# An antibody Fv against a Rad60/SUMO-like domain

The target was a Rad60/SUMO-like domain-containing protein from Pentapetalae.

Target sequence: MVRAVEESVRKDLDAALQSSPKSVAKEPVEPPPSDREKLVISIQDKDGLKQFRVYMDDKFERLFKMYADRIKVDTKNLVFCFDGDKINPAATPNSLEMEENDIIEVHVKST

Starting Fv, numbered sequentially along each chain: VH: QVQLKQSDAELVKPGASVKISCKASGYTFTKYRIHWVKQKPEQGLDWIGYIRPDNGRTKYNEKFKDKVTLTADKSSSTASMHLNSLTSEDSAVYFCKRNEFDPAYWGQGTTLTVSS VL: DILMTQSHKFMSTSVGDRVSITCKASQDISDFLAWYQQKPGRSPKVLIYSATSRHTGVPDRFTGSGSGTDFTLTISNVQSEDLTDYFCQQSFELPWTFGVGTKLELK

Here is the predicted structure of the unmutated complex.
Amino acid sequence: MVRAVEESVRKDLDAALQSSPKSVAKEPVEPPPSDREKLVISIQDKDGLKQFRVYMDDKFERLFKMYADRIKVDTKNLVFCFDGDKINPAATPNSLEMEENDIIEVHVKST
Amino acid sequence: QVQLKQSDAELVKPGASVKISCKASGYTFTKYRIHWVKQKPEQGLDWIGYIRPDNGRTKYNEKFKDKVTLTADKSSSTASMHLNSLTSEDSAVYFCKRNEFDPAYWGQGTTLTVSS
Amino acid sequence: DILMTQSHKFMSTSVGDRVSITCKASQDISDFLAWYQQKPGRSPKVLIYSATSRHTGVPDRFTGSGSGTDFTLTISNVQSEDLTDYFCQQSFELPWTFGVGTKLELK
């Protein structure tokens, strides 16, 4: 099974982003939360694929920290790559023009 | 084994066009982008751009945007760089490469000579 | 564009020496720095990636150090085959940019 149905990081990310407003007010407050586009991507490591649903405009630094915390490794010891190139943590799925089910490879630094 | 094999050296006249190819083998061609780099003697290296073979999307260094067109042919696992309106300033060795880091793969280079 | 500066175009050394080649970035590039070796007529060869990580097959006499803006490639116990060109490259943002190189020569 290459893609798992369950993603703990995706759930945490979705919950964090959607728990902000409590809508009891009647008047339309400016502006409504945008329909921020999400993308399912995978992180592949030595143990397989782990799926994440991320906002297209979120910086990767957040995803990388969540992933590193989950596997209990400092992000400074990891290299995240897309299409063979190291990902700048300030980049976004939008800026890398990523598509649904694209794969980020993660490697442990050799030194 | 992963290999990037580039087309042979070219000798062309000013004003012509040329296509330099980079045939990939030993891996899934559509999984990795292909970068192109220009090297002139004593002037160092310039990054030209990349192509994503899976969808044909490209990014170009602005200084080459009107000179270069990058393509990829999935059926032959070949990335190509087309250079137009050649001048002596285009004389250089051109490299294709895959992966920024370990393992890094470079083509052997293609020497382009533009001479009248 | 990020400017990569190697302040010495040429450096003289002897076999067995220790030499350090420097590279400075015009802005903070974290560890997005690679070092290349290139022999005449050959493709560049990656020595160091991510500023400090040695590429597979590179002898341990090659050491990368630094982060941010100041980077150093150190070659301990210089060998005759090491007397060639070295340059740095940043991959922090597009366009990727390269240092002009440092040629290591016999003293």

All structures and binding outcomes here were computed predictions, and none was measured experimentally.

## The loop from Asp83 to Pro89

The first mutant changed light-chain Phe92 to Tyr and Trp96 to Lys. Phe92 had packed against target Asn88 and made a backbone hydrogen bond to it, while Trp96 lay against target Asp85. The modelled interaction got weaker, so the starting Fv remained the working design. Lys96 formed a salt bridge with Asp85, apparently too little to repay the lost tryptophan packing and Asn88 hydrogen bond.

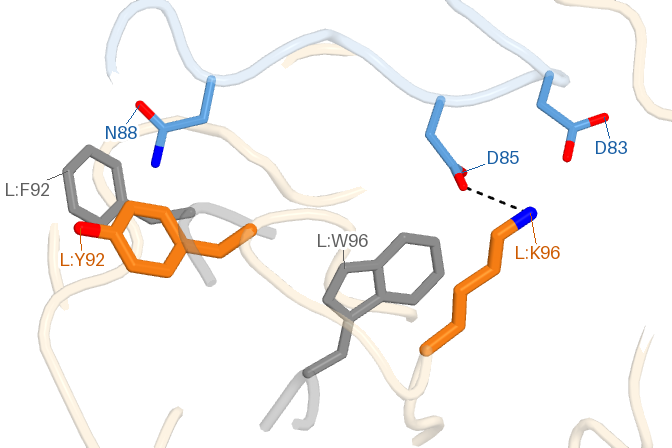
Light-chain Phe92 to Tyr and Trp96 to Lys near target Asp83, Asp85 and Asn88, with old side chains gray, new ones orange and target residues blue. Throughout, dashed lines are the polar contacts of just the one model drawn; the discussion ignores those that don't recur across predictions.

Heavy-chain Arg33 to His and Asn55 to Gly came with light-chain Phe32 to Ile. On the target, Arg33 had paired with Asp83 and Asp85, Asn55 had hydrogen-bonded to Glu99, and Phe32 had covered Lys86 through Pro89. A large predicted loss ruled the mutant out. No reliable pose emerged, leaving the cause unresolved.

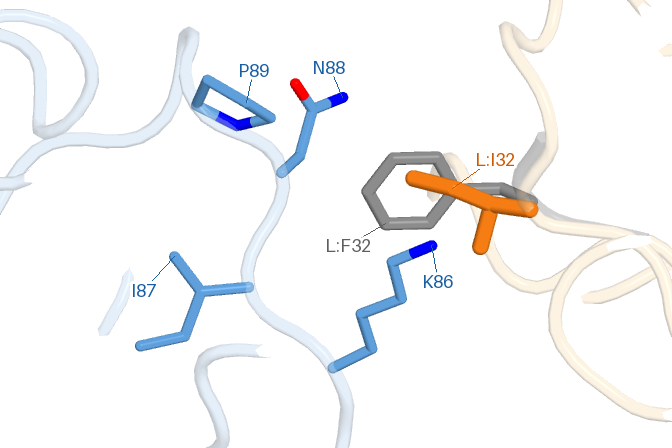
Light-chain Phe32 to Ile, overlaid on the earlier pose, beside target Lys86 through Pro89.

Heavy-chain Lys31 to Val and Arg33 to Tyr replaced the salt-bridge partners of target Glu105, Asp83 and Asp85. This mutant was predicted to bind far more weakly and was dropped. Its placement was uncertain, but removing two positive charges opposite an acidic surface was probably costly.

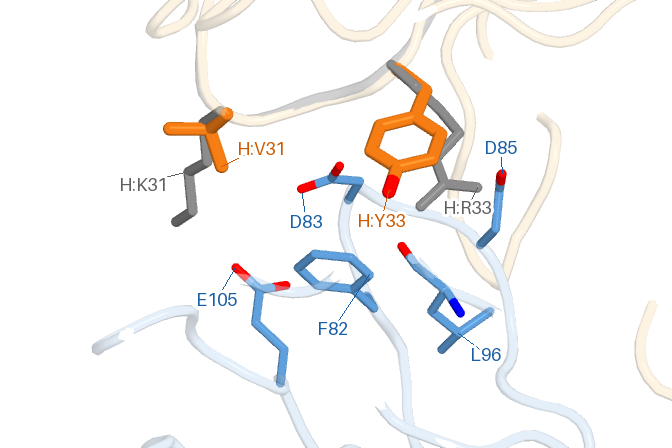
Heavy-chain Lys31 to Val and Arg33 to Tyr, overlaid on the earlier pose, near target Asp83, Asp85 and Glu105.

Heavy-chain Asn99 to Lys accompanied light-chain Phe92 to Tyr. Asn99 had grazed target Gly84 and Asp85, and Phe92 had rested on Asn88. The pair was predicted to diminish binding sharply and was discarded. No dependable structure explained why, but adding positive charge near Asp85 had not guaranteed a gain.

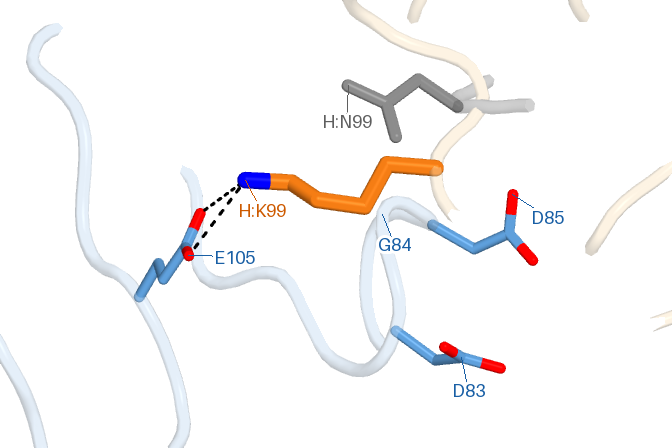
Heavy-chain Asn99 to Lys near target Gly84 and Asp85.

Heavy-chain Tyr32 to Trp enlarged a ring lying against target Asp83 and Gly84. The result was a predicted loss, and tyrosine stayed. Tryptophan kept both contacts, but heavy-chain Lys31 lost its salt bridge with target Glu105, suggesting that the bulk disturbed its neighbour.

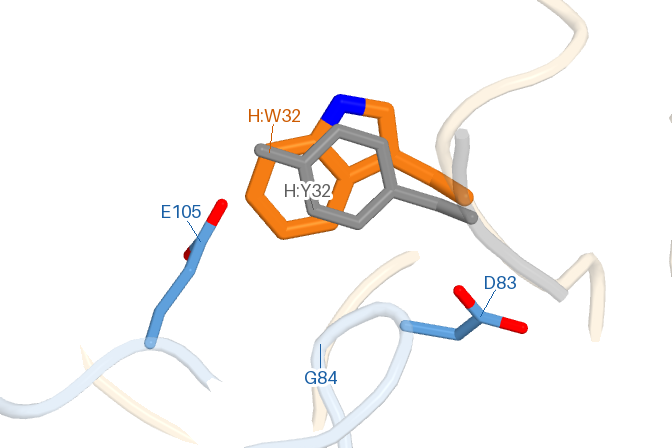
Heavy-chain Tyr32 to Trp beside target Asp83, Gly84 and Glu105.

## The acidic patch at Glu99 and the basic patch at Lys86

Heavy-chain Asp54 to Trp and Arg57 to Val came next. Asp54 had sat close to target Asp102, and Arg57 had brushed Glu97 and Glu99. Predicted to bind more tightly, this mutant became the working design. Trp54 only skimmed Glu99, as Val57 did Glu97. Relief of repulsion between the aspartates was therefore a plausible reason, although neither mutation was tested alone.

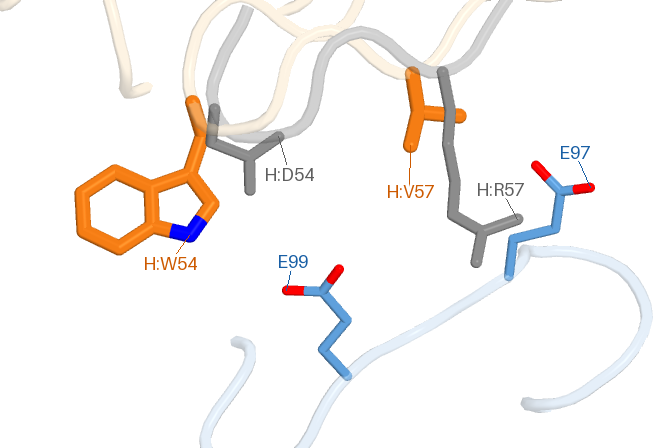
Heavy-chain Asp54 to Trp and Arg57 to Val near target Glu97 and Glu99.

The reversal heavy-chain Val57 to Arg, beside target Glu97, was combined with light-chain Asp31 to Ser and Ser53 to Asn. Asp31 had bridged target Lys86 and Lys109, and Ser53 had hydrogen-bonded to the Ser110 backbone. The modelled interaction became much weaker, and the working design stood. The pose was unreliable, but leaving two lysines without their acidic partner may have contributed.

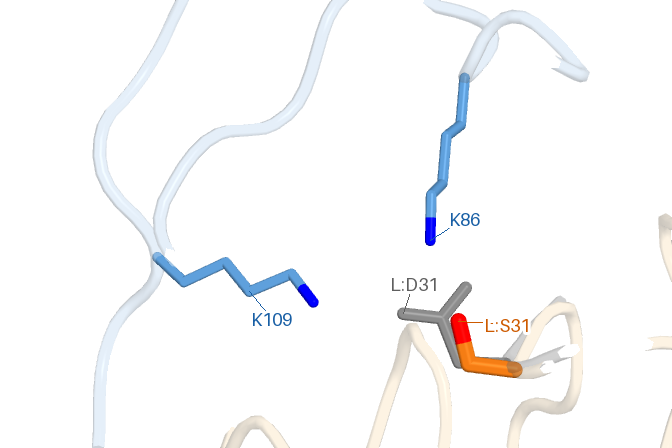
Light-chain Asp31 to Ser, overlaid on the earlier pose, with target Lys86 and Lys109.

Heavy-chain Asn55 to Lys and light-chain Phe32 to Glu altered the hydrogen-bond partner of target Glu99 and the ring covering Lys86 through Pro89. A large predicted loss followed, and neither was kept. Lys55 formed a salt bridge with Glu99, but Glu32 touched only Lys86, and packing on target His107 and Asn88 disappeared elsewhere. Several new polar contacts apparently could not replace the aromatic ones.

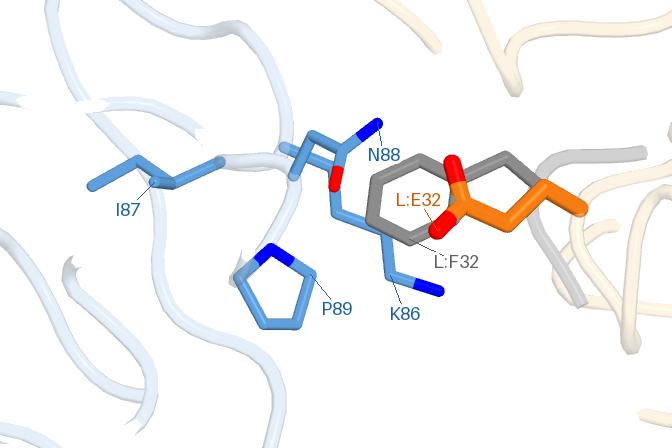
Light-chain Phe32 to Glu beside target Lys86 through Pro89.

Heavy-chain Asn55 to Asp joined light-chain Tyr49 to Gly and Phe92 to Leu. The old residues had, respectively, bonded to target Glu99, grazed Lys109 and Ser110, and held Asn88. The combination was predicted to bind far more weakly and was set aside. Without a trustworthy pose, repulsion between Asp55 and Glu99 and the removal of two rings remained only possible causes.

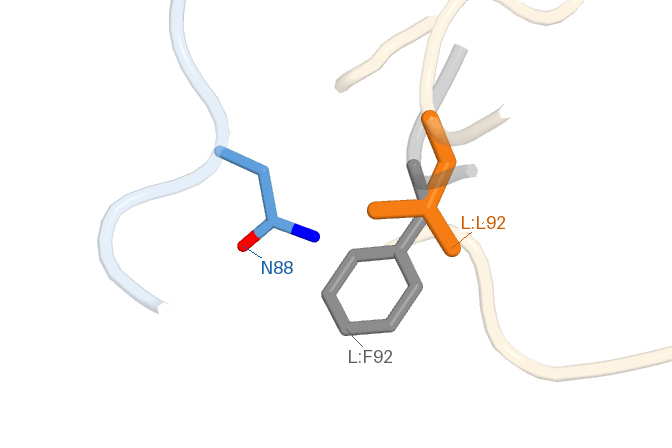
Light-chain Phe92 to Leu beside target Asn88.

## Around Phe82, Asp83 and the neighbouring strands

Heavy-chain Arg33 to Lys changed a residue that, in the working design, packed against target Phe82 and Asp83 and held Asp83 through a salt bridge and a backbone hydrogen bond. The mutation was predicted to boost binding and was carried forward. Lysine kept the packing and backbone bond, paired with Asp85 instead, and added a hydrogen bond to the Phe82 backbone. Its smaller charged tip probably fitted this loop better.

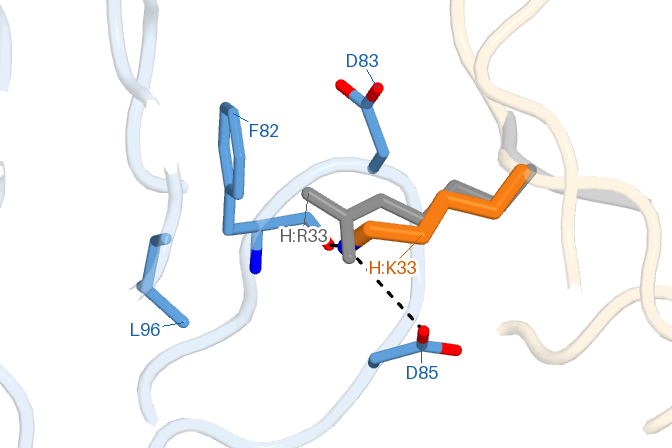
Heavy-chain Arg33 to Lys among target Phe82, Asp83 and Asp85.

Heavy-chain Phe101 to Tyr added a hydroxyl to a ring resting on target Val79 and His107. Predicted binding was essentially unchanged, so phenylalanine stayed. Tyrosine packed on the same residues, suggesting that either ring served, although contacts with target Asp83, Glu97 and Glu99 were lost elsewhere.

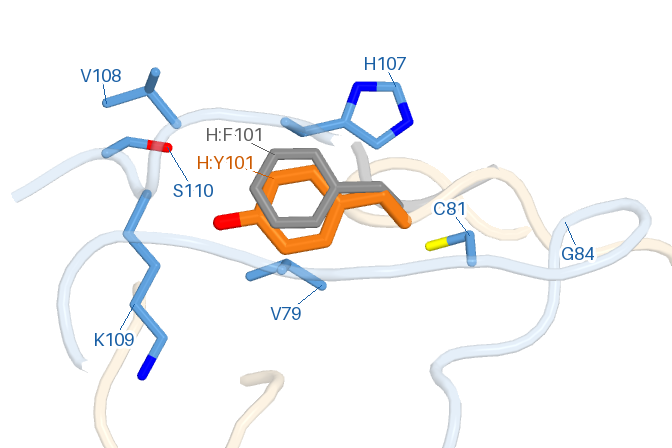
Heavy-chain Phe101 to Tyr near target Val79 and His107.

Heavy-chain Tyr32 to Leu came with light-chain Asp31 to Ser and Ser50 to Thr. Tyr32 had covered target Asp83 and Gly84, Asp31 had paired with Lys86 and Lys109, and Ser50 had hydrogen-bonded to Lys86. The modelled interaction got far weaker, and the mutant was rejected. In a shifted pose, Leu32 retained only Asp83, Ser31 had no stable contact, and Thr50 scarcely reached the lysines. Loosening both chains' hold at once probably accounted for the loss.

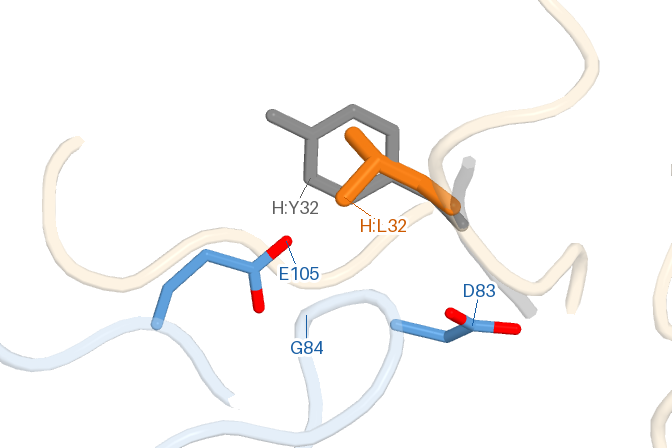
Heavy-chain Tyr32 to Leu beside target Asp83 and Gly84.

Heavy-chain Asn55 to Val and light-chain Tyr49 to Lys replaced residues then hydrogen-bonded to target Glu99 and Ser110, respectively. They were predicted to diminish binding greatly and were not retained. Val55, whose side chain cannot hydrogen-bond, hardly met Glu99, and Lys49 made no lasting contact. Either missing link could have mattered.

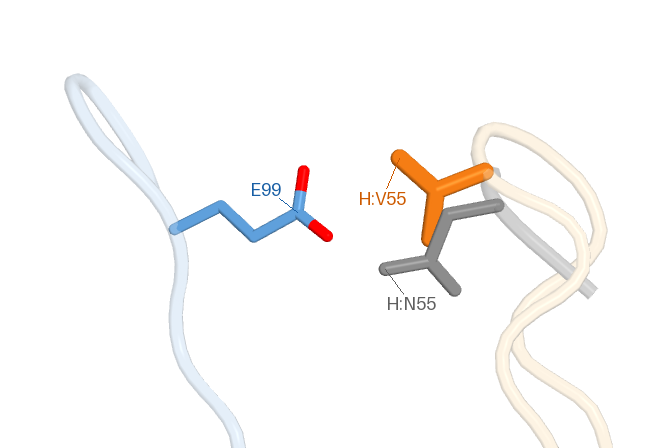
Heavy-chain Asn55 to Val beside target Glu99.

Heavy-chain Arg52 to Asn shortened a side chain that had packed against target Phe82 and Asp83 and formed salt bridges with Asp83 and Asp102. The predicted loss was large, so arginine remained. Asn52 merely brushed Asp83, and neighbouring contacts with target Phe82, Asp85 and Glu99 lapsed. Arginine seemed both to balance the acids and to organise the surrounding site.

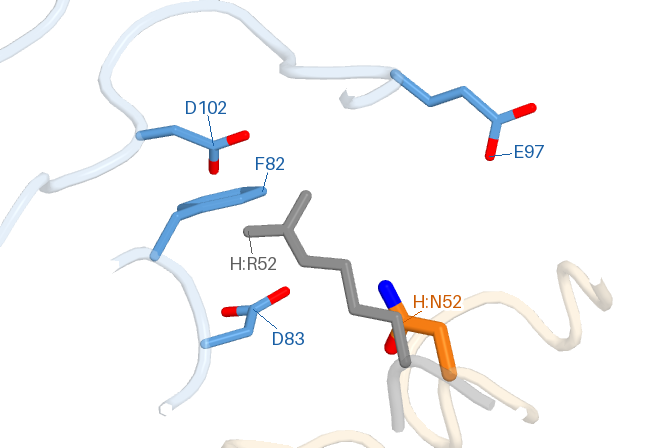
Heavy-chain Arg52 to Asn near target Phe82, Asp83 and Asp102.

Heavy-chain Arg52 to Thr put a small, branched residue in place of the same bridge between target Asp83 and Asp102. It too was predicted to bind much more weakly and was dropped. Thr52 scarcely reached Asp83, and heavy-chain Lys33 switched from target Asp85 to Asp83. Both replacements pointed to a need for length and positive charge.

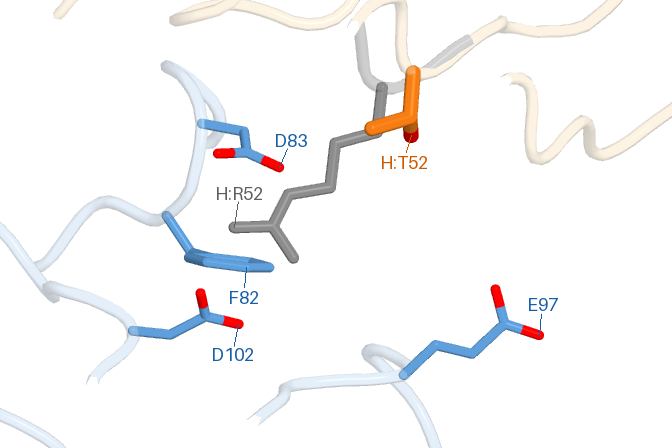
Heavy-chain Arg52 to Thr near target Phe82, Asp83 and Asp102.

Heavy-chain Tyr50 to Gln, Phe101 to Tyr and Pro103 to Glu were made together. Only Phe101 had touched the target consistently, at Val79 and His107. The modelled interaction got stronger, and all three entered the working design. Gln50 grazed target Asp85, Tyr101 kept the ring's contacts, and Glu103 found no steady partner. Elsewhere, heavy-chain Trp54 hydrogen-bonded to target Glu99, while heavy-chain Lys59 traded its salt bridge with target Glu97 for packing there and a bond to the Ser95 backbone. Since Tyr101 alone had been neutral, the other mutations probably contributed, perhaps by adjusting the loops.

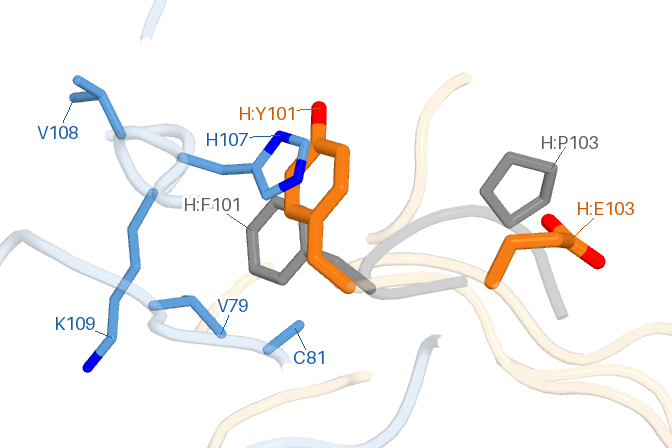
Heavy-chain Phe101 to Tyr and Pro103 to Glu, with target Val79 and His107.

## The whole interface

That mutant was the best overall, predicted to bind far more tightly than the start. It carried heavy-chain Arg33 to Lys, Tyr50 to Gln, Asp54 to Trp, Arg57 to Val, Phe101 to Tyr and Pro103 to Glu, with the light chain unchanged.

Final design: VH: QVQLKQSDAELVKPGASVKISCKASGYTFTKYKIHWVKQKPEQGLDWIGQIRPWNGVTKYNEKFKDKVTLTADKSSSTASMHLNSLTSEDSAVYFCKRNEYDEAYWGQGTTLTVSS VL: DILMTQSHKFMSTSVGDRVSITCKASQDISDFLAWYQQKPGRSPKVLIYSATSRHTGVPDRFTGSGSGTDFTLTISNVQSEDLTDYFCQQSFELPWTFGVGTKLELK

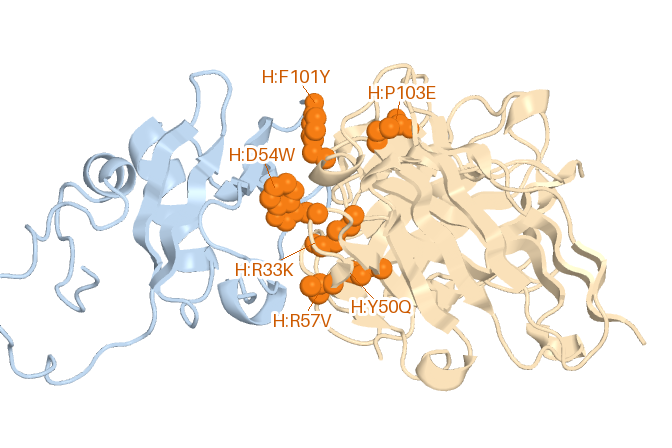
The final complex, with the target pale blue, the binder pale orange and side chains differing from the start as orange spheres.

The predictions favored precisely placed positive charges against the target's acidic loops: heavy-chain Lys33 at Asp85, and the long heavy-chain Arg52 between Asp83 and Asp102. Aromatic packing surrounded them, with Tyr preferred over Trp at heavy-chain 32, and either Phe or Tyr accepted at heavy-chain 101.

With less certainty, because the mutations came in groups, they favored heavy-chain Asn55 as a hydrogen-bond partner for target Glu99, an acid at light-chain 31 facing target Lys86 and Lys109, and aromatic residues at light-chain 32, 49, 92 and 96. They argued against an acid at heavy-chain 54 near target Asp102, against removing the charges at heavy-chain 33 and 52, and against giving up aromatic packing for an extra salt bridge.